# Fitting a helical minibinder to an MmcQ/YjbR family protein

The binder covers a patch of β-strands and an adjoining loop on an MmcQ/YjbR family DNA-binding protein from Actinomadura. The strands offer mostly aromatic and aliphatic side chains, while the loop carries a valine between two threonines.

Target sequence: MGVSWAAAASMSPEISRRPVAAQIEREFSGVVAWYGTVTQAWWAMVRVRGKYLLVEAKGPSELREAIVTARGWTWPA

Starting binder, 94 residues: SKEFLYMLGDKAEDHMKYLKKKGVPHKKAKAQLAILVKLITAEVAWTAHQEVGDADLIDNIVRDFKEAIKTSKSLEEMVEKVKEVIDKYVDRLQ

Structure prediction before any mutation:
Amino acid sequence: MGVSWAAAASMSPEISRRPVAAQIEREFSGVVAWYGTVTQAWWAMVRVRGKYLLVEAKGPSELREAIVTARGWTWPA
Amino acid sequence: SKEFLYMLGDKAEDHMKYLKKKGVPHKKAKAQLAILVKLITAEVAWTAHQEVGDADLIDNIVRDFKEAIKTSKSLEEMVEKVKEVIDKYVDRLQ
Repeated sequence: MGVSWAAAASMSPEISRRPVAAQIEREFSGVVAWYGTVTQAWWAMVRVRGKYLLVEAKGPSELREAIVTARGWTWPA
Repeated sequence: SKEFLYMLGDKAEDHMKYLKKKGVPHKKAKAQLAILVKLITAEVAWTAHQEVGDADLIDNIVRDFKEAIKTSKSLEEMVEKVKEVIDKYVDRLQ
């Protein structure tokens, strides 16, 4: 996000980001994904071995990577 | 249920007591407690997703827990803020 767009009239983030989050959810079964307007970050809830992990990323590509990493996560003993 | 959500706050407090009993140095203990608080965040966010399904509510919950971790200067403050976040949202999640 560079200099703010005038009136931010250029687009609604929800319109441009919702389809991307939905696609990520289709790619990864059991994942809930969204862009958080308050946090200004991409998020996913990933179920791993009966627990939920919350991952944060700056963009959708990074979120996909974070989901893959989370799915391989092992808890410290 | 309210009982489940309050239990999550109690888990944060119990973990703090464990870290203090074991003599874990403050910086490491704070980092370890923060890991548990992140797990608590995921549980509360999932509950909000299941019970309400409102992305804005979930995002506010996540922000509040992140701030609790970021701004706390002590383990006690972190537990107190975690419990405050739970209290703030518990009635909306029933």

At the outset, binder helix 2 lies against target V32, M45, Y52, L53 and W75. Helix 3 meets target W34, W43, L54, E56 and the stretch from G36 to T39.

All structures and outcomes here are computed predictions, untested by experiment. Each step makes several swaps in the parent sequence, meaning the best binder so far. Residues belong to the binder unless marked as the target's.

## The strand face

Q: What do E43Q and W46M in helix 2 do together with I58M in helix 3?

A: The step is predicted to be advantageous, and all three swaps enter the parent sequence. E43 only grazes target Y52, whereas Q43, whose amide can donate a hydrogen bond, bonds to its backbone. The flexible M46 keeps tryptophan's contacts with target M45 and Y52 and adds V32, although H49 loses target M45. M58 rests on target W34, as isoleucine does. No single swap can be credited.

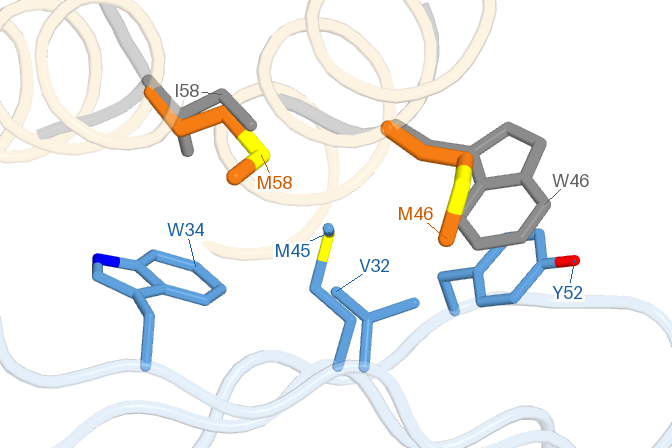
W46M and I58M, with old side chains in gray, new ones in orange, and target V32, W34, M45 and Y52 in blue. These views use one predicted model apiece and draw its polar contacts as dashes; the text follows the consensus of the predictions, so the two can differ.

Q: How does helix 2 respond to A42V, Q43V and M46Y?

A: The design ranks far lower. V42 holds target Y52 but loses L53, and V43 cannot make glutamine's backbone hydrogen bond. Y46 gains a hydrogen bond to target Y52 while giving up V32, so a new polar contact does not rescue this combination.

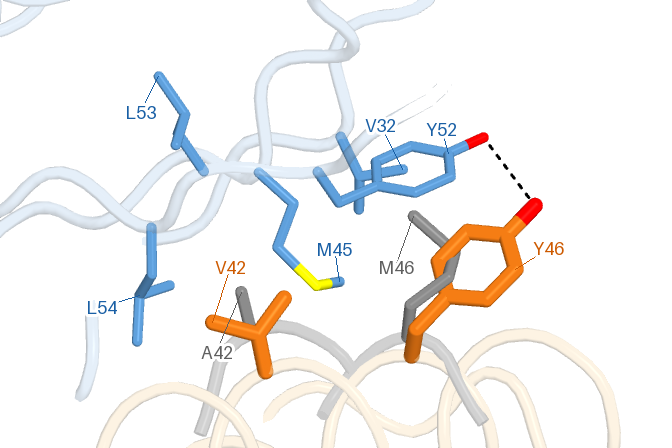
A42V and M46Y beside target V32, M45, Y52, L53 and L54.

Q: What follows from L39I, A45T and V62Y?

A: They are computed to be strongly unfavorable. In the parent sequence, L39 touches target W75, A45 meets target M45, and V62 sits against target W43 and L54. The variant cannot be placed reliably. Crowding by the larger residues at 45 and 62 is a possible cause.

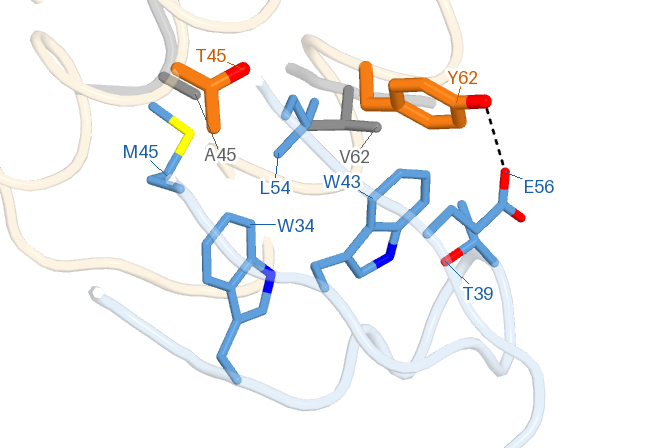
V62Y and A45T with target W34, W43, M45 and L54.

Q: And if the swaps are L39F, M58F and D59N?

A: A much weaker binder is expected, with no dependable docking arrangement. The original D59 hydrogen-bonds to the backbone of target T37, V38 and T39. Asparagine is similar in size but trades an acceptor oxygen for a donor and drops the charge, which may suit that loop poorly. The new phenylalanines could also contribute.

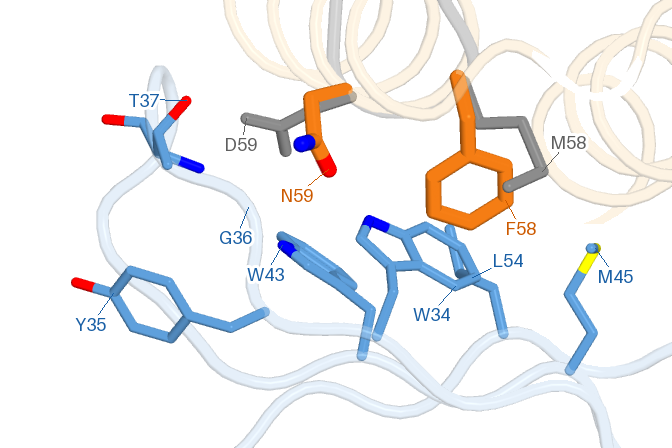
D59N and M58F, laid onto the parent's pose, near target W34, G36, T37 and W43.

Q: What comes of K38G, Q43A and M46W, all in helix 2?

A: The result is far inferior by the score. W46 retains target V32, M45 and Y52 and adds a hydrogen bond to the last, but A43 loses the bond to that residue's backbone. Position 38 has no stable contact before or after, though glycine may destabilize the helix.

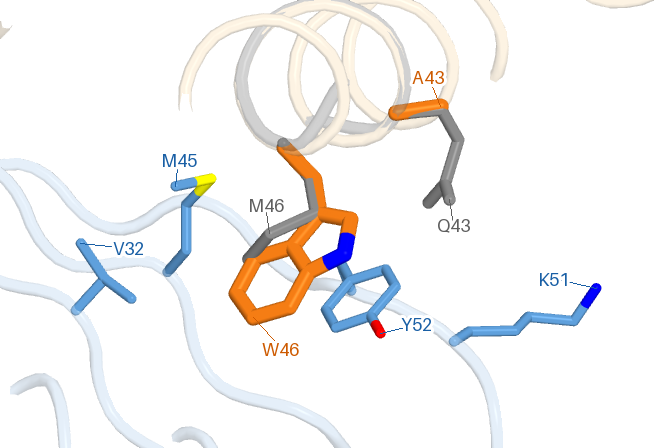
M46W and Q43A next to target V32, M45, K51 and Y52.

Q: How do L39F, A42L and A45S fare?

A: They are predicted to be highly damaging. L42 reaches further than alanine, adding target M45 and L54. Meanwhile F39 leaves target W75, S45 only brushes target M45, and V62 loses target L54. The larger residue at 42 may gain its contacts at its neighbours' expense.

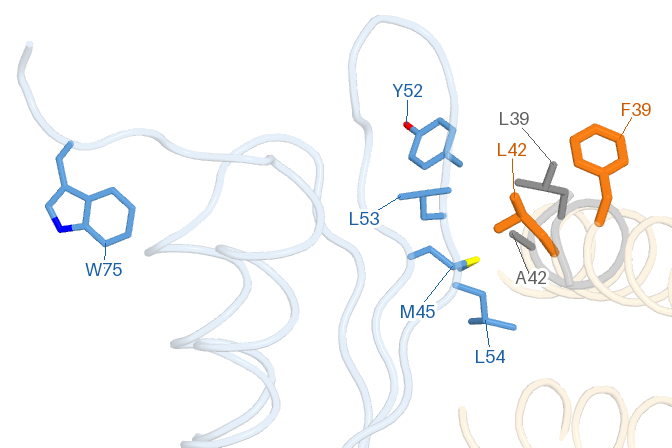
A42L and L39F with target M45, Y52, L53, L54 and W75.

Q: Where do Q43D, H49N and V62W leave the design?

A: It ranks far lower, and its position on the target is uncertain. Aspartate lacks the donor that Q43 can offer the backbone of target Y52, and asparagine replaces a ring that leans on target V32. Tryptophan may also be too large for valine's place against target W43 and L54.

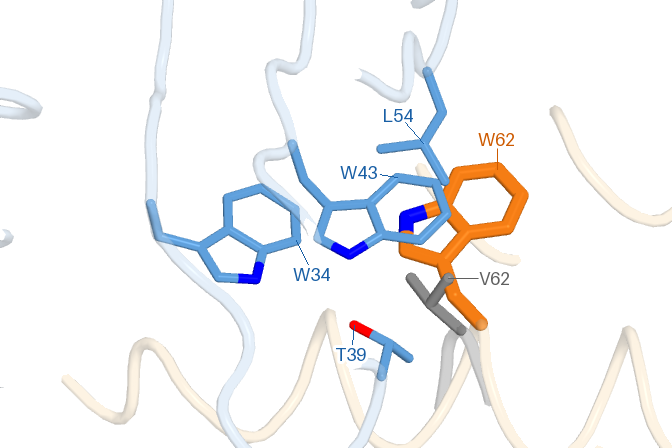
V62W, laid onto the parent's pose, among target W34, T39, W43 and L54.

## The loop and the margins of the site

Q: What is the effect of K38R and T47V in helix 2 with R63F in helix 3?

A: The combination is computed to be favorable and becomes the parent sequence. Positions 38 and 47 make no lasting target contact in either version. F63 covers target V38 and T39, as arginine does. A neutral ring plausibly suits their methyl groups, but the step does not isolate that swap.

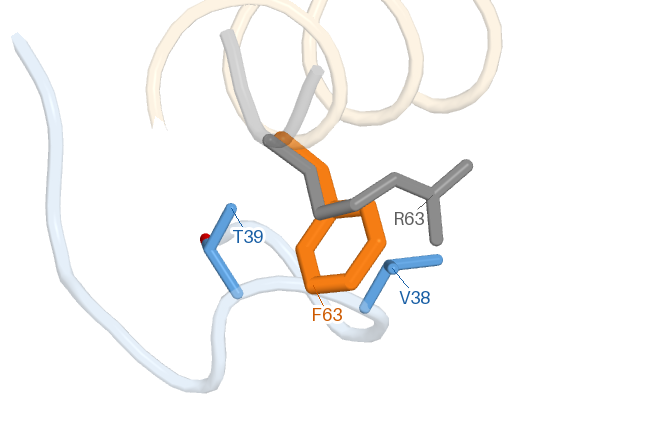
R63F beside target V38 and T39.

Q: What about F4Y in helix 1, E51K in helix 2 and V52G in the binder loop that follows?

A: This design is superior by the score, so these swaps are carried forward too. None of the three positions steadily touches the target, before or after. Elsewhere, R38 gains a hydrogen bond to the backbone of target L54, and M58 reaches target V32. Glycine might let the helices settle differently, but the contacts do not reveal the cause.

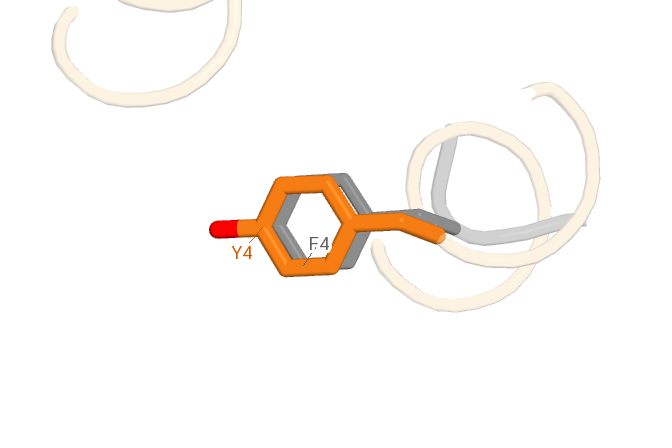
F4Y, with no target residue near enough to be drawn.

Q: How does the design take R38K, D56T and D59V?

A: It is expected to be a far weaker binder, and no reliable complex emerges. Valine's side chain cannot reproduce the hydrogen bonds of D59, which by now involve target W43 as well as the loop. R38K also replaces the residue bonded to target L54, while D56T alters only a glancing contact with target T37.

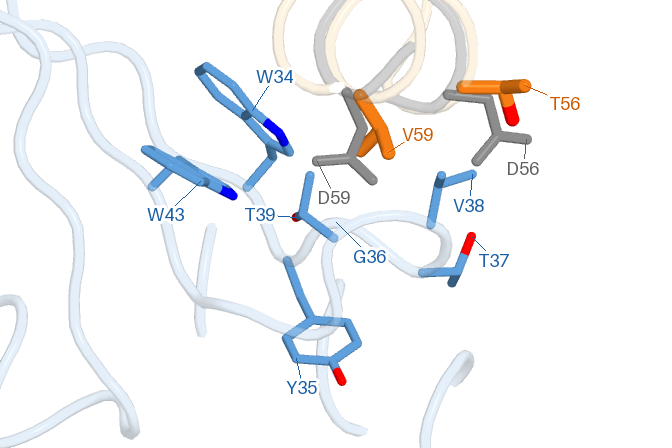
D59V and D56T, laid onto the parent's pose, near target T37, V38, T39 and W43.

## Around target M45 and Y52

Q: What happens with M46L, H49E and N60W?

A: The design ranks lower. L46 keeps target M45 and Y52 but not V32, which E49 still touches, and W60 turns a faint contact with target V38 into packing. Elsewhere, A42 loses target L53 and L54, and Q43 loses its backbone bond, suggesting that helix 2 sits less snugly.

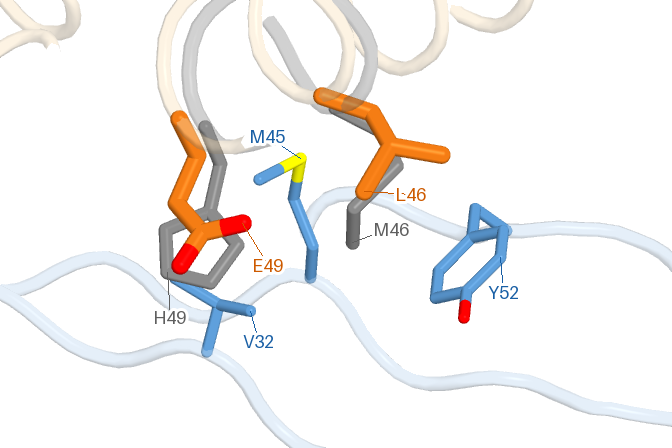
M46L and H49E with target V32, M45 and Y52.

Q: How do Y6R, A42P and M46W compare with the parent sequence?

A: They are predicted to be tolerated, ranking about level, and are not kept. Position 6 stays out of the interface. P42 adds target M45 to alanine's contacts, W46 matches those of methionine, and R38 loses its bond to target L54. Proline often disrupts helices, but its compact ring seems to fit here. Tryptophan's acceptance hints that the earlier loss with K38G, Q43A and M46W owes more to the first two swaps.

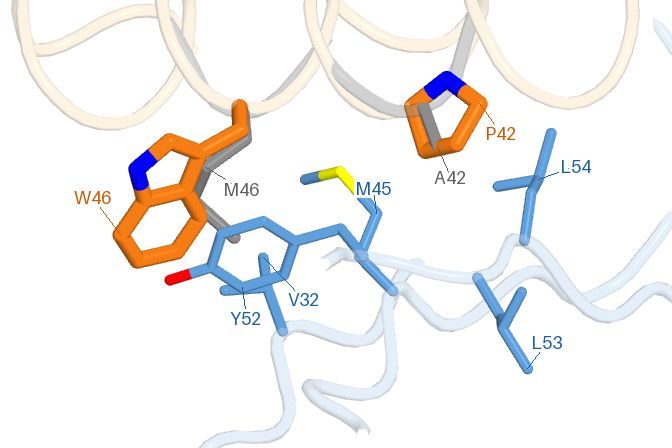
A42P and M46W against target V32, M45, Y52, L53 and L54.

## Helix 3 and its target partners

Q: What do A45V, D59Y and N60R bring?

A: They are computed to be very unfavorable, leaving the binding mode unresolved. Tyrosine puts a large neutral ring where D59 engages the target loop, and valine adds bulk where A45 meets target M45. N60 only skims target V38, so its replacement seems a less likely cause.

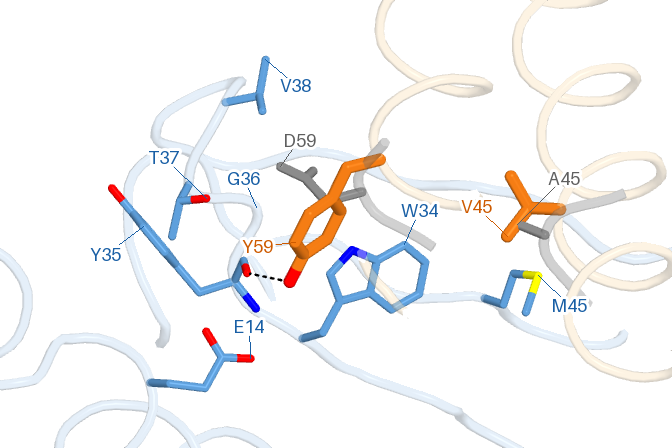
D59Y and A45V near target W34, G36, T37, V38 and M45.

Q: What results from the hydrophobic exchanges L39V, V62M and F63L?

A: The variant is far inferior by the score and has no trustworthy placement. In the parent sequence, L39 lightly touches target Y52 and L53, V62 nestles among target W34, W43 and L54, and F63 covers target V38 and T39. All three positions stay nonpolar, so shape appears to matter as well as hydrophobicity.

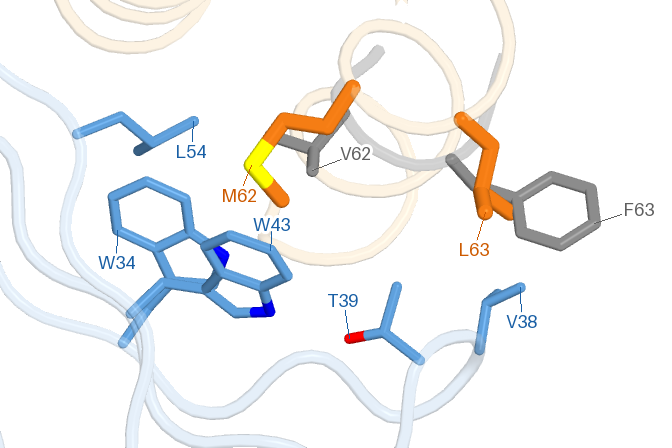
V62M and F63L with target W34, V38, T39, W43 and L54.

Q: How does helix 3 respond to D59L, N60S and K66M?

A: The step is predicted to be severely damaging, with no well-defined complex. Leucine resembles aspartate in outline, but its side chain cannot hydrogen-bond to the target loop. Methionine might mimic the packing of K66 on target W43, yet cannot form its salt bridge to target E56. N60 has little contact to lose.

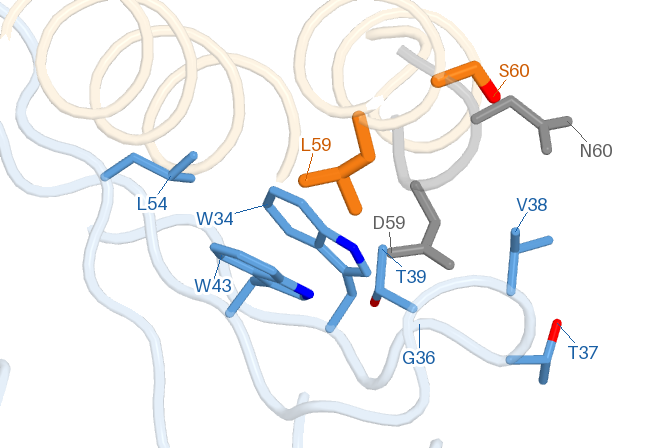
D59L and N60S, laid onto the parent's pose, beside target T37, V38, T39 and W43.

## The strand edge and the loop

Q: Where do L39E, T41Y and F63Y place the design?

A: It ranks below the parent sequence. Y41 keeps target L54, Y63 keeps target V38 and T39, and E39 loses leucine's marginal contacts. Although D59 gains packing on target V38, both R38 and Q43 lose their backbone bonds, and A42 parts from target Y52. A looser hold on that strand may explain the drop.

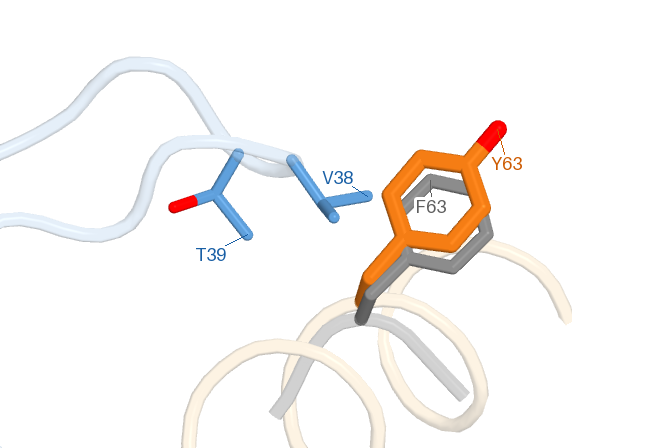
F63Y next to target V38 and T39.

Q: What is the outcome of R38I, Q43F and M58V?

A: A much weaker binder is expected, and its docking is uncertain. Neither isoleucine nor phenylalanine can supply the side-chain hydrogen bonds that R38 and Q43 make to the backbone of target L54 and Y52. Valine is also shorter than M58, which spans target V32 and W34.

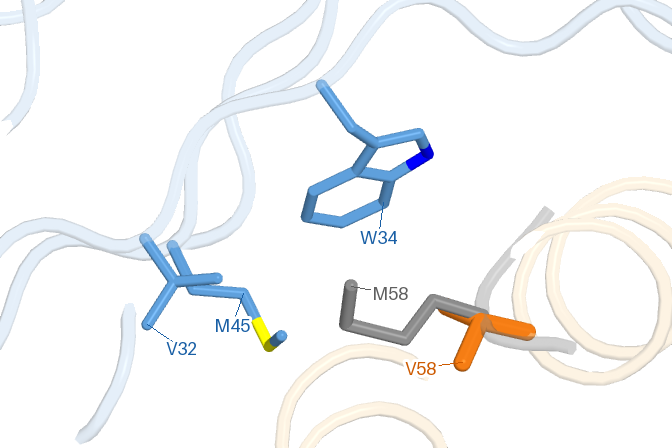
M58V with target V32, W34 and M45.

Q: How do Q43R, H49Y and F63R turn out?

A: They are computed to be unfavorable. R43 merely grazes target K51 instead of bonding to target Y52, so being a donor is apparently not enough. Y49 and R63 keep their predecessors' partners. D59 picks up packing on target V38, but R38 and A42 lose target L54, and M58 loses target V32.

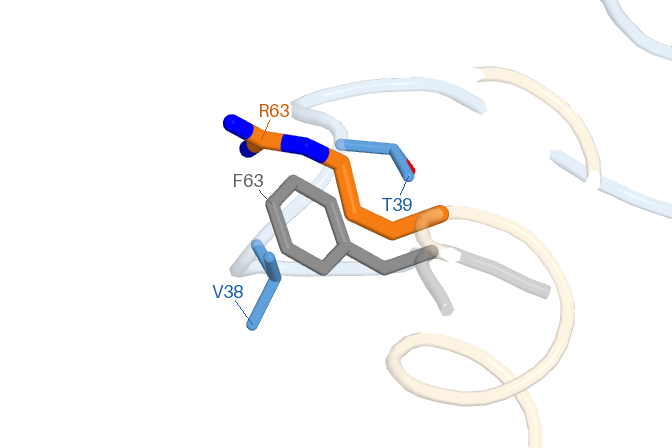
F63R beside target V38 and T39.

Q: What do D59S, N60I and V62Y do in helix 3?

A: The design ranks far lower and finds no convincing position on the target. Serine is polar but probably too short to replace D59 along the target loop, while tyrosine may overfill the space V62 occupies among target W34, W43 and L54. Neither effect can be separated from that of N60I.

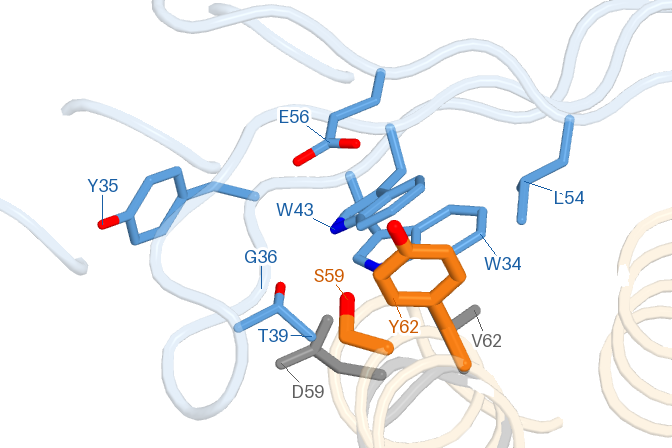
D59S and V62Y, laid onto the parent's pose, near target W34, G36, T39, W43 and L54.

## The whole interface

The best design carries F4Y, K38R, E43Q, W46M, T47V, E51K, V52G, I58M and R63F. It ranks far higher than the starting binder, and its interface is predicted with confidence.

Final sequence: SKEYLYMLGDKAEDHMKYLKKKGVPHKKAKAQLAILVRLITAQVAMVAHQKGGDADLMDNIVFDFKEAIKTSKSLEEMVEKVKEVIDKYVDRLQ

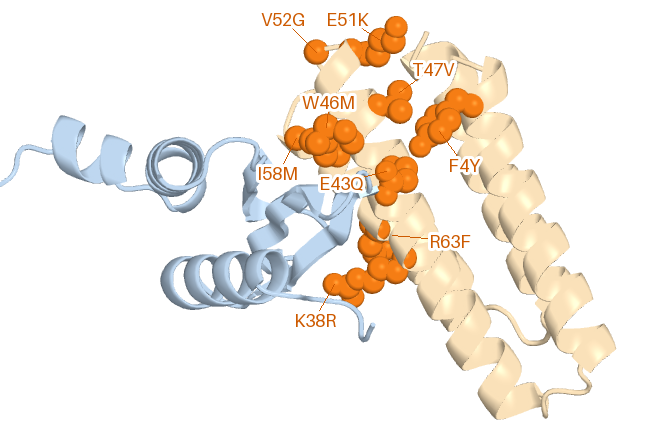
The final complex, with the target in pale blue, the binder in pale orange and side chains that differ from the start as orange spheres.

The predictions favor a hydrophobic centre flanked by hydrogen bonds to the target's backbone. Because swaps always come in groups, each positional preference is an inference.

On helix 3, they favor aspartate at 59 for the target's T37 to T39 loop, and a compact valine at 62 among target W34, W43 and L54. Every variant that changes either one loses its reliable placement. M58 over target V32 and W34, F63 on the loop, and K66 paired with target E56 complete that side.

On helix 2, they favor the donors R38 and Q43 for the backbone of target L54 and Y52, with alanine at 45 and a compact alanine or proline at 42. Position 46 suits a large hydrophobic residue, methionine or apparently tryptophan, that reaches target V32, M45 and Y52.

The predictions argue against removing the carboxylate at 59, enlarging 45 or 62, putting valine or leucine at 42, or trading the backbone hydrogen bonds for extra nonpolar bulk.